User: The target is a DUF2188 domain-containing protein from Rhizobium: MQYKEGVSFIAKREVFHSSPSQEGWKVTSGGKTISTHKTQAEAEGAATAAGRAAHNKGALAQAVLHRSDGTIREERTYGDDPRKTPG

The starting binder is a nanobody, numbered sequentially: EVQLVESGGGLVEAGGSLRLSCVASGLIFSLFDMAWFRQVPGQEREFVSHIRGSDGSTYYADSVKGRFTISRDNAKNAMYLQMNELKPDDTAVYYCAADFGVDSDYPSESNYAFWGQGTQVTVSS

Predicted starting complex, target first:
């Protein structure tokens, strides 16, 4: 594993959670609710859209998609492109 | 569910004025930077203006400075674009866009997570 020592700035890290709420689903970032949704699918779409937008602005971005019981179903990291894997 | 709904478009003579509105739901509006983009068929979306959620500061594309004014009313979950001295080159579909964060300084459509359906503005000579 190679450590990348040439980075000249600290990239922002943005994490967007889609998770259940009392009246449906929500997206949170930094502990704040930023949007509300009726369905899991809508919340997941919003969290991934926010993560992709944050990555396009230069942040290290993640979407963390929760199940209805609150456990993590999936984590998506934006910034790595698996299509460039040599092996 | 996040919805951004534009209104106020229409046909207007050159030199005239229009006011566009964008009403948002499903997001905590004051936490979002809001923007207007526009698109002529066959061209990429062009940045028009944005207004920050944190302090209300505004930014305009050079092509509209002095003629367009962006504003927001957080109590109504609404953003507005006052368009004065309209020119035929302002003819486009105008889109409302939203992004979470105070760092949305770049006038690129890829910076915005949520979008409306657009409203048509047509300026006749």
């Amino acid at each position: 594993m190679q450590y990348k020592e040439g980075v000249s700035f600290i990239a922002k890290r943005e994490v967007f959670h889609s998770s259940p709420s009392q009246e449906g689903w929500k997206v949170t970032s930094g502990g704040k609710t930023i949007s509300t949704h009726k369905t899991q699918a809508e919340a997941e779409g919003a969290a991934t859209a926010a993560g992709r937008a944050a990555h396009n602005k230069g942040a290290l971005a993640q979407a963390v998609l929760h199940r209805s019981d609150g456990t993590i179903r999936e984590e998506r990291t934006y910034g790595d492109d698996p299509r460039k894997t040599p092996g | 569910e996040v919805q951004l709904v534009e209104s106020g478009g229409g046909l207007v003579e050159a030199g005239g004025s229009l006011r566009l509105s964008c009403v948002a739901s499903g997001l905590i509006f004051s936490l979002f930077d809001m923007a207007w983009f526009r698109q002529v068929p066959g061209q990429e979306r062009e940045f028009v203006s944005h207004i920050r959620g944190s302090d209300g500061s505004t930014y305009y594309a050079d092509s509209v400075k002095g003629r367009f004014t962006i504003s927001r009313d957080n109590a109504k979950n609404a953003m507005y674009l006052q368009m004065n001295e309209l020119k035929p080159d302002d003819t486009a579909v105008y889109y409302c866009a939203a992004d979470f964060g105070v760092d949305s300084d770049y006038p690129s459509e890829s910076n915005y997570a949520f979008w409306g359906q657009g409203t048509q503005v047509t300026v006749s000579s």

Reply: Every structure and binding effect discussed here is inferred by computation rather than measured.

User: By your best estimate, does a binder with p.Asp103Asn and p.Tyr112Asn gain, lose or preserve binding strength?

Reply: It loses a great deal, by this estimate, so the starting design remains the incumbent. In the binder's CDR3 loop, Asp103 only grazes target Lys12, and Tyr112 target Ala53. The mutant cannot be placed reliably on the target, which such faint contacts do not explain.

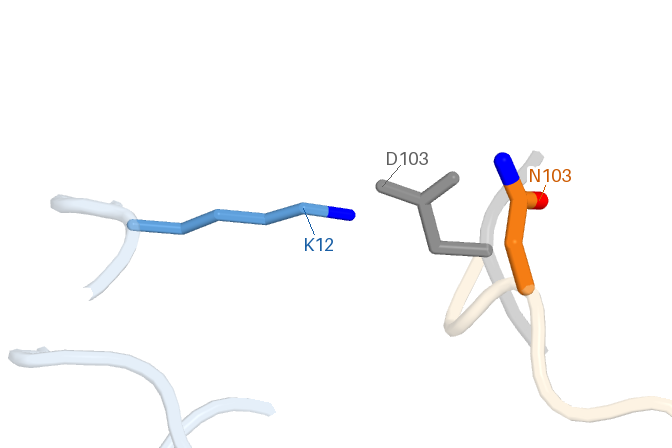
Mutation p.Asp103Asn is overlaid on the incumbent's pose, with the old side chain gray, the new one orange and target Lys12 blue. Throughout, dashed lines are the polar contacts of just the one model drawn; the text goes by what most predictions agree on, which may be fewer bonds.

User: Describe the change in predicted affinity from p.Asn111Glu with p.Ala113Ser.

Reply: Predicted affinity falls sharply. Binder Asn111 rests against target Lys57, and binder Ala113 against Ala49 on the target's helix; the mutant has no dependable binding position. A hydroxyl may suit that small nonpolar contact poorly, but the glutamate could also be responsible.

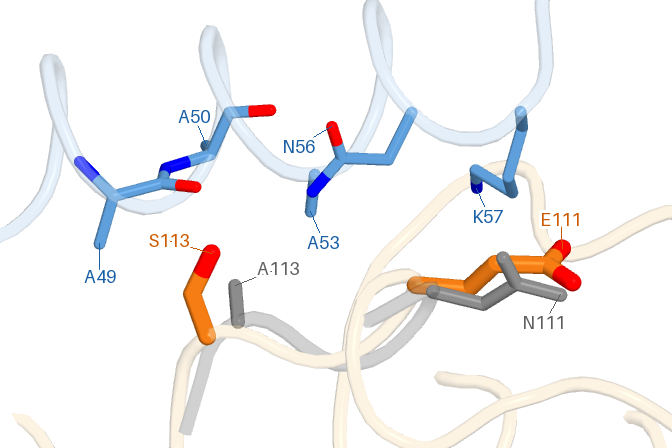
Mutations p.Ala113Ser and p.Asn111Glu are overlaid on the incumbent's pose near target Ala49, Ala53 and Lys57.

User: Does p.Asp99Arg with p.Ser110Val sacrifice binding strength?

Reply: Yes, much predicted strength is sacrificed. Binder Asp99 forms a salt bridge with target Lys57, while binder Ser110 touches target Asn56 and hydrogen-bonds to it through its own backbone. No convincing complex emerges afterward. Arginine plausibly repels the lysine, though this design does not isolate it.

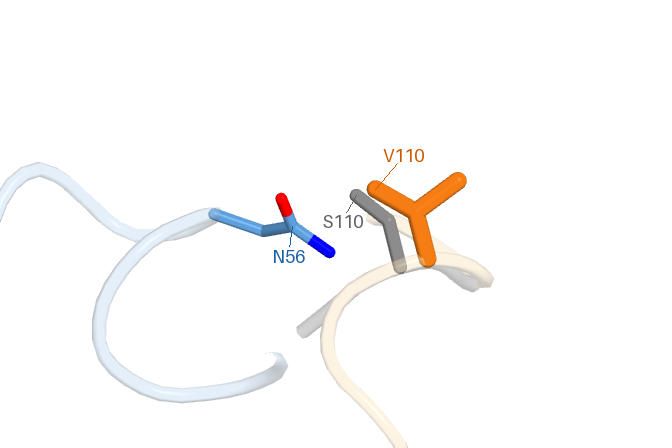
Mutation p.Ser110Val is shown beside target Asn56.

User: Weaker or stronger: the binder with p.Gly101Gln?

Reply: Stronger, as predicted here, and it becomes the incumbent. Neither glycine nor glutamine at this CDR3 position holds a consistent target contact in this comparison, so direct contacts leave the gain unexplained. Replacing flexible glycine might steady the loop.

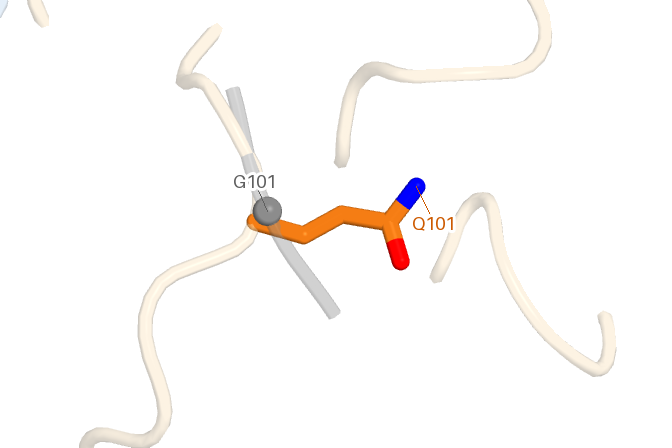
Mutation p.Gly101Gln is shown with no target residue close enough to draw.

User: Is p.Tyr106Lys predicted to improve on the incumbent?

Reply: No, it is roughly equal, and Tyr106 stays. Neither side chain at this CDR3 position engages the target persistently, which may be why exchanging an aromatic ring for a positive charge matters little.

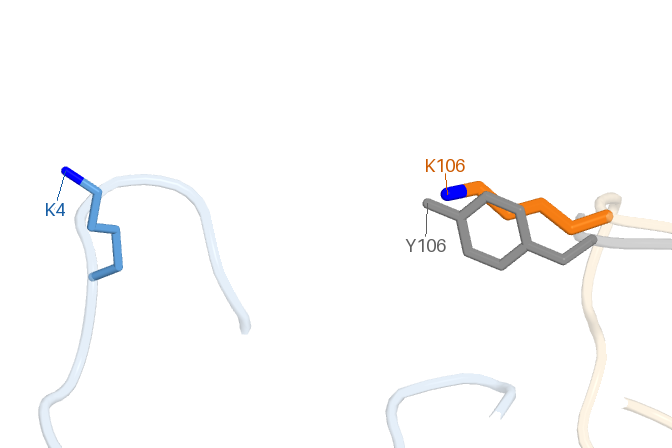
Mutation p.Tyr106Lys is shown with target Lys4.

User: Would you estimate that p.Ile28Thr with p.Asn111Tyr strengthens, weakens or preserves binding?

Reply: Strengthens it greatly, by this estimate, and both mutations carry forward. In CDR1, Thr28 keeps isoleucine's backbone hydrogen bond and packing with target Ile34, and its hydroxyl adds a hydrogen bond to the backbone of target Thr33. In CDR3, Tyr111 keeps asparagine's packing and backbone hydrogen bond with target Lys57, and this larger residue also lies against target Asn56. Either addition could drive the gain.

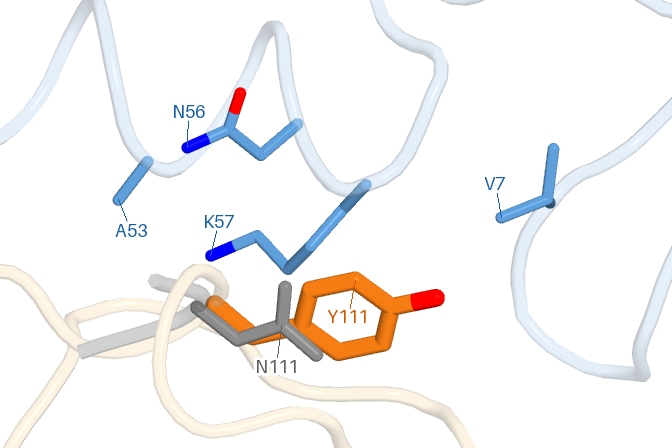
Mutation p.Asn111Tyr is shown among target Val7, Ala53, Asn56 and Lys57.

User: How does predicted affinity change with p.Thr28Val and p.Tyr111Asn?

Reply: Predicted affinity falls, so the incumbent stands. Valine resembles threonine in shape and still holds target Ile34, but has no hydroxyl for the target Thr33 backbone. Binder Asn111 only leans on target Lys57, giving up the hydrogen bond there and the contact with target Asn56. Binder Leu31 also leaves target Lys32. These losses cannot be weighed separately.

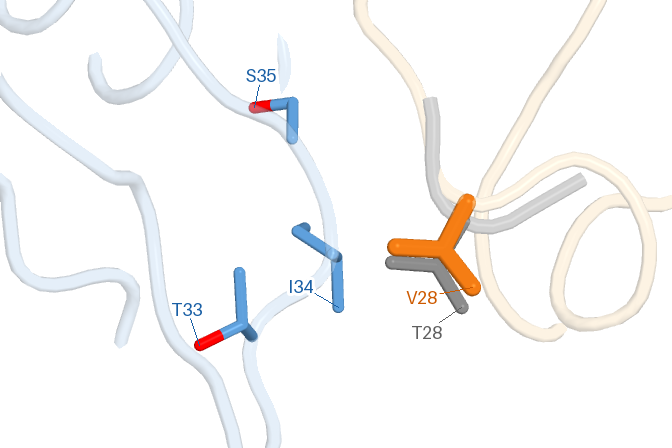
Mutation p.Thr28Val is shown beside target Thr33, Ile34 and Ser35.

User: Does p.Phe32Ile with p.Asp99Arg cost binding strength?

Reply: Yes, the predicted cost is large. The mutations remove the binder's Phe32 ring from target Ile34 and reverse the charge facing target Lys57, and the binder's placement becomes uncertain. Both designs containing Arg99 fare badly, consistent with repulsion, but each carries another mutation.

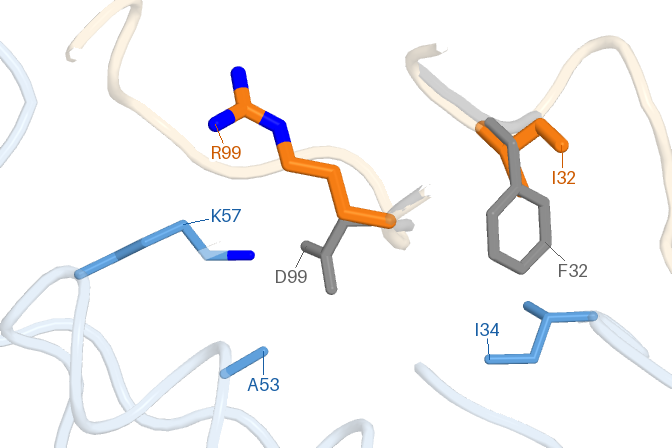
Mutations p.Asp99Arg and p.Phe32Ile are overlaid on the incumbent's pose near target Ile34, Ala53 and Lys57.

User: Weaker or stronger with p.Leu27His?

Reply: Far weaker in the prediction. Binder Leu27 merely brushes target Ile34 and Ser35, yet histidine leaves no well-defined complex. Those contacts hardly account for this; perhaps the hydrophobic leucine shapes CDR1 so that its neighbors can pair with the target's strand.

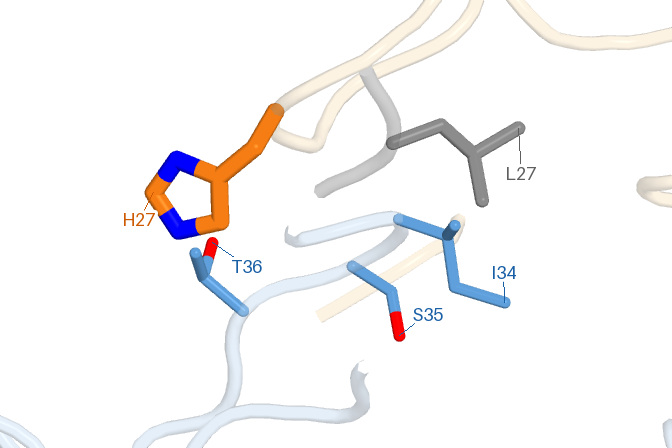
Mutation p.Leu27His is overlaid on the incumbent's pose beside target Ile34, Ser35 and Thr36.

User: Is p.Ala113Asp a predicted improvement on the incumbent?

Reply: No, a large step backward. Binder Ala113 sets its methyl group against target Ala49, and the aspartate version finds no reliable fit. This close, nonpolar stretch of helix probably offers neither room nor compensation for a buried charge.

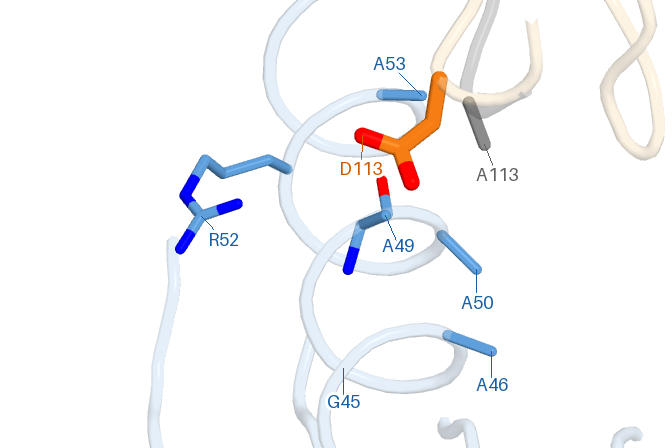
Mutation p.Ala113Asp is overlaid on the incumbent's pose near target Ala46, Ala49, Ala50 and Ala53.

User: What is your best estimate for p.Thr28Tyr: does it strengthen, weaken or preserve binding?

Reply: Weakens, by this estimate. Binder Tyr28 keeps the backbone pairing with target Ile34 and lies against both it and Thr33, but the hydrogen bond to the Thr33 backbone disappears. Tyrosine's hydroxyl presumably sits too far out to replace threonine's, and its bulk may fit less comfortably.

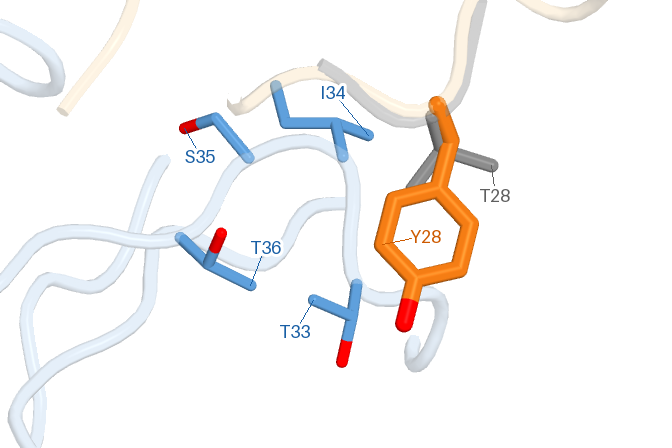
Mutation p.Thr28Tyr is shown along target Thr33, Ile34, Ser35 and Thr36.

User: Describe what p.Phe32Tyr does to predicted affinity.

Reply: Predicted affinity falls steeply. Binder Phe32 makes a hydrophobic contact with target Ile34, and adding just a hydroxyl leaves the binding arrangement unresolved. The ring may occupy a space too tight or too nonpolar for that group.

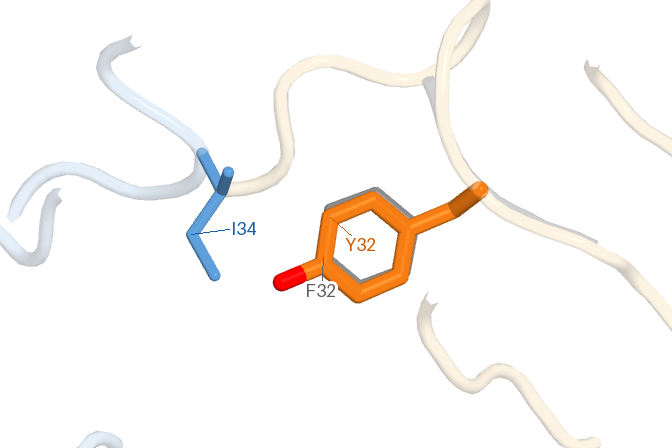
Mutation p.Phe32Tyr is overlaid on the incumbent's pose beside target Ile34.

User: Does p.Phe100Leu sacrifice binding strength?

Reply: No, predicted strength improves, and this design becomes the incumbent. Binder Phe100 touches Phe16, Ser29 and Ile34 on the target's strands. Leucine gives up Ser29 but keeps the hydrophobic partners, while binder Leu31 gains contact with target Ile34. The smaller side chain may let CDR3 and CDR1 settle better around this patch.

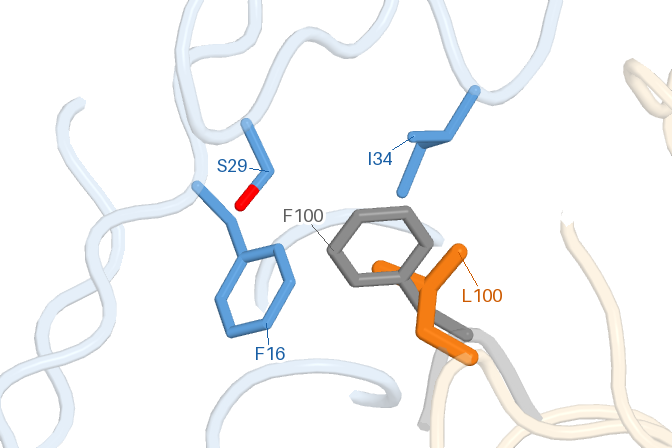
Mutation p.Phe100Leu is shown with target Phe16, Ser29 and Ile34.

User: Weaker or stronger: the binder with p.Asp99Thr and p.Tyr111Trp?

Reply: Weaker, as modelled. Binder Thr99 offers target Lys57 a neutral hydrogen bond in place of the salt bridge. Binder Trp111 still covers target Asn56 and Lys57, but hydrogen-bonds to the Asn56 backbone instead of to Lys57. Binder Ala113 also loses a contact with target Ala50. The missing charge, the bulkier ring or both could be responsible.

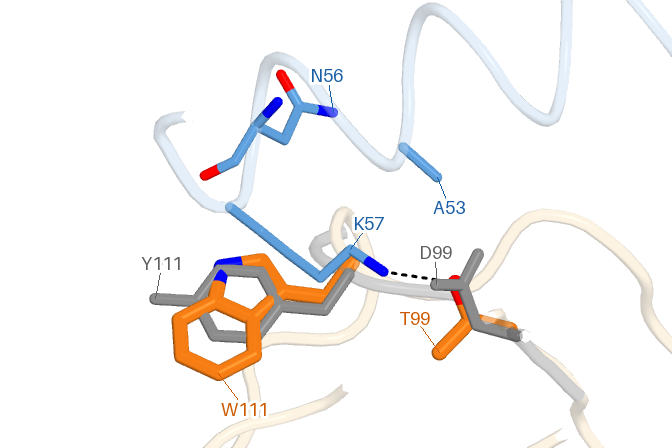
Mutations p.Tyr111Trp and p.Asp99Thr are shown near target Ala53, Asn56 and Lys57.

User: Is the p.Tyr111Asp design expected to improve on the incumbent?

Reply: No, a predicted step backward. Aspartate retains the packing and backbone hydrogen bond with target Lys57 but loses target Asn56. A backbone hydrogen bond that the incumbent's Gln101 makes to that lysine also goes. Tyrosine's broad surface seems worth more here than a negative charge.

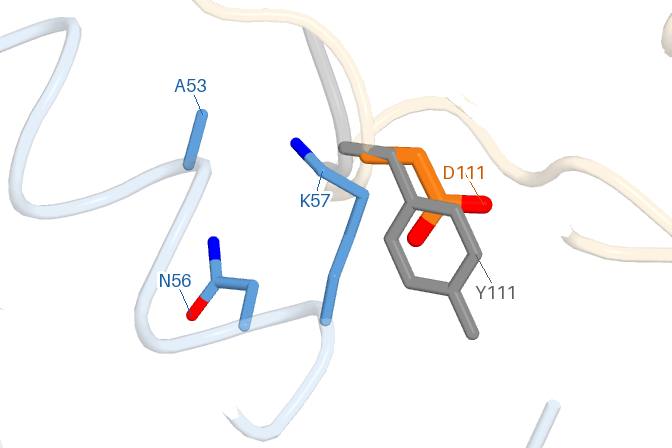
Mutation p.Tyr111Asp is shown near target Ala53, Asn56 and Lys57.

User: In your estimate, does p.Thr28Pro strengthen, weaken or preserve binding?

Reply: Weakens it severely, by this estimate. Binder Thr28 hydrogen-bonds to the backbones of target Thr33 and Ile34, whereas proline yields no trustworthy complex. Proline lacks both the hydroxyl and the backbone amide hydrogen, and its ring restricts the chain, so it probably disrupts the strand pairing.

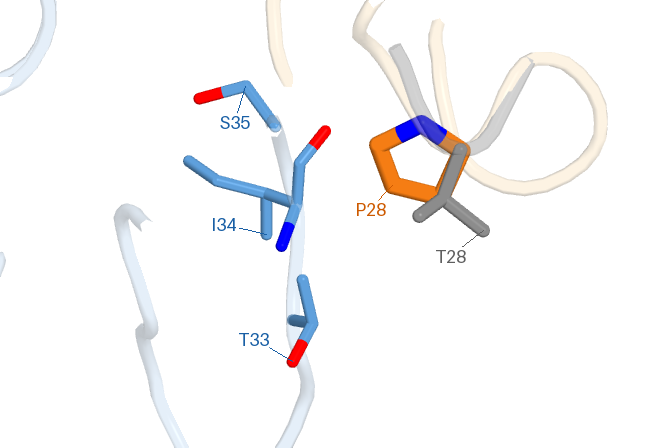
Mutation p.Thr28Pro is overlaid on the incumbent's pose beside target Thr33, Ile34 and Ser35.

User: What happens to predicted affinity with p.Thr28Val and p.Gln101Tyr?

Reply: Predicted affinity holds about steady, and the incumbent stays. Binder Val28 trades the hydrogen bond to target Thr33 for packing and keeps its hold on target Ile34. Binder Tyr101 only skims target Lys57, losing the backbone hydrogen bond, and binder Leu31 parts from target Lys32. Threonine's hydroxyl thus looks dispensable here, unless the tyrosine compensates in some unseen way.

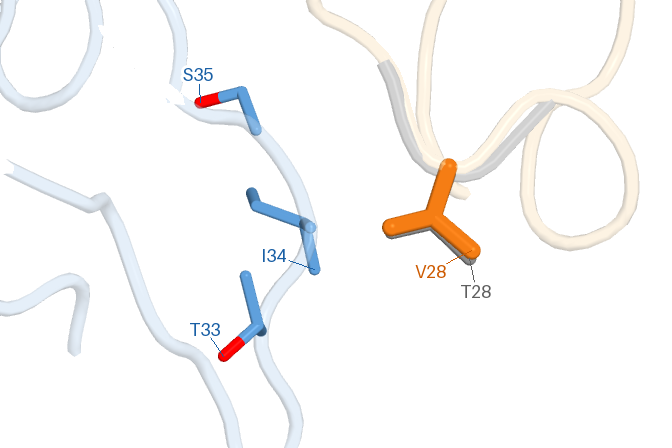
Mutation p.Thr28Val is shown with target Thr33, Ile34 and Ser35.

User: Does p.Phe114Gly give up binding strength?

Reply: Yes, the predicted loss is large. Binder Phe114 lies against Ala46 on the target's helix, and with glycine the binder has no clear resting place. Removing the ring likely empties a hydrophobic contact and may loosen CDR3.

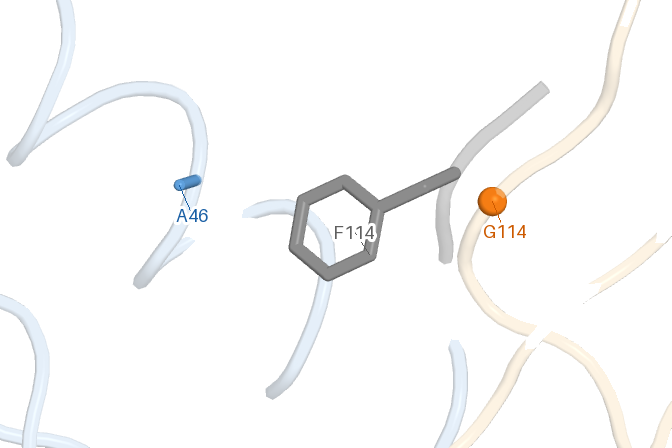
Mutation p.Phe114Gly is shown beside target Ala46.

User: Which design is best overall?

Reply: The incumbent, carrying p.Ile28Thr, p.Phe100Leu, p.Gly101Gln and p.Asn111Tyr: EVQLVESGGGLVEAGGSLRLSCVASGLTFSLFDMAWFRQVPGQEREFVSHIRGSDGSTYYADSVKGRFTISRDNAKNAMYLQMNELKPDDTAVYYCAADLQVDSDYPSESYYAFWGQGTQVTVSS

It is predicted to bind far better than the starting design, and its interface is modelled with confidence.

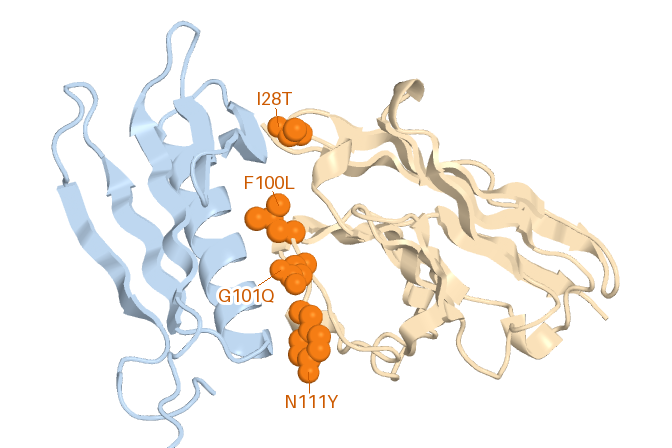
The final complex shows the target in pale blue, the binder in pale orange and the mutated side chains as orange spheres.

User: What does this target want from a binder?

Reply: Along the target's strand, the predictions favor backbone pairing: binder Glu1 and Gly26 with target Thr36, and binder position 28 with target Ile34. A compact, branched residue suits 28, threonine or possibly valine. Around target Ile34 they favor hydrophobic binder side chains, namely Leu31, Phe32 and Leu100, the last also reaching target Phe16 and outperforming phenylalanine.

Along the helix, they favor the binder's small Ala113 against target Ala49 and Ala50, and its aromatic Phe114 against target Ala46. Near target Asn56 and Lys57, the preferred binder supplies a negative charge at Asp99, a backbone hydrogen bond from Ser110, a broad ring at Tyr111, and glutamine rather than glycine at 101.

In the binder, the predictions argue against histidine at 27, proline or tyrosine at 28, tyrosine at 32, aspartate at 111 or 113, and glycine at 114. Replacing Asp99, or Asp103 and Tyr112 together, also looks risky, although that evidence comes only from paired mutations.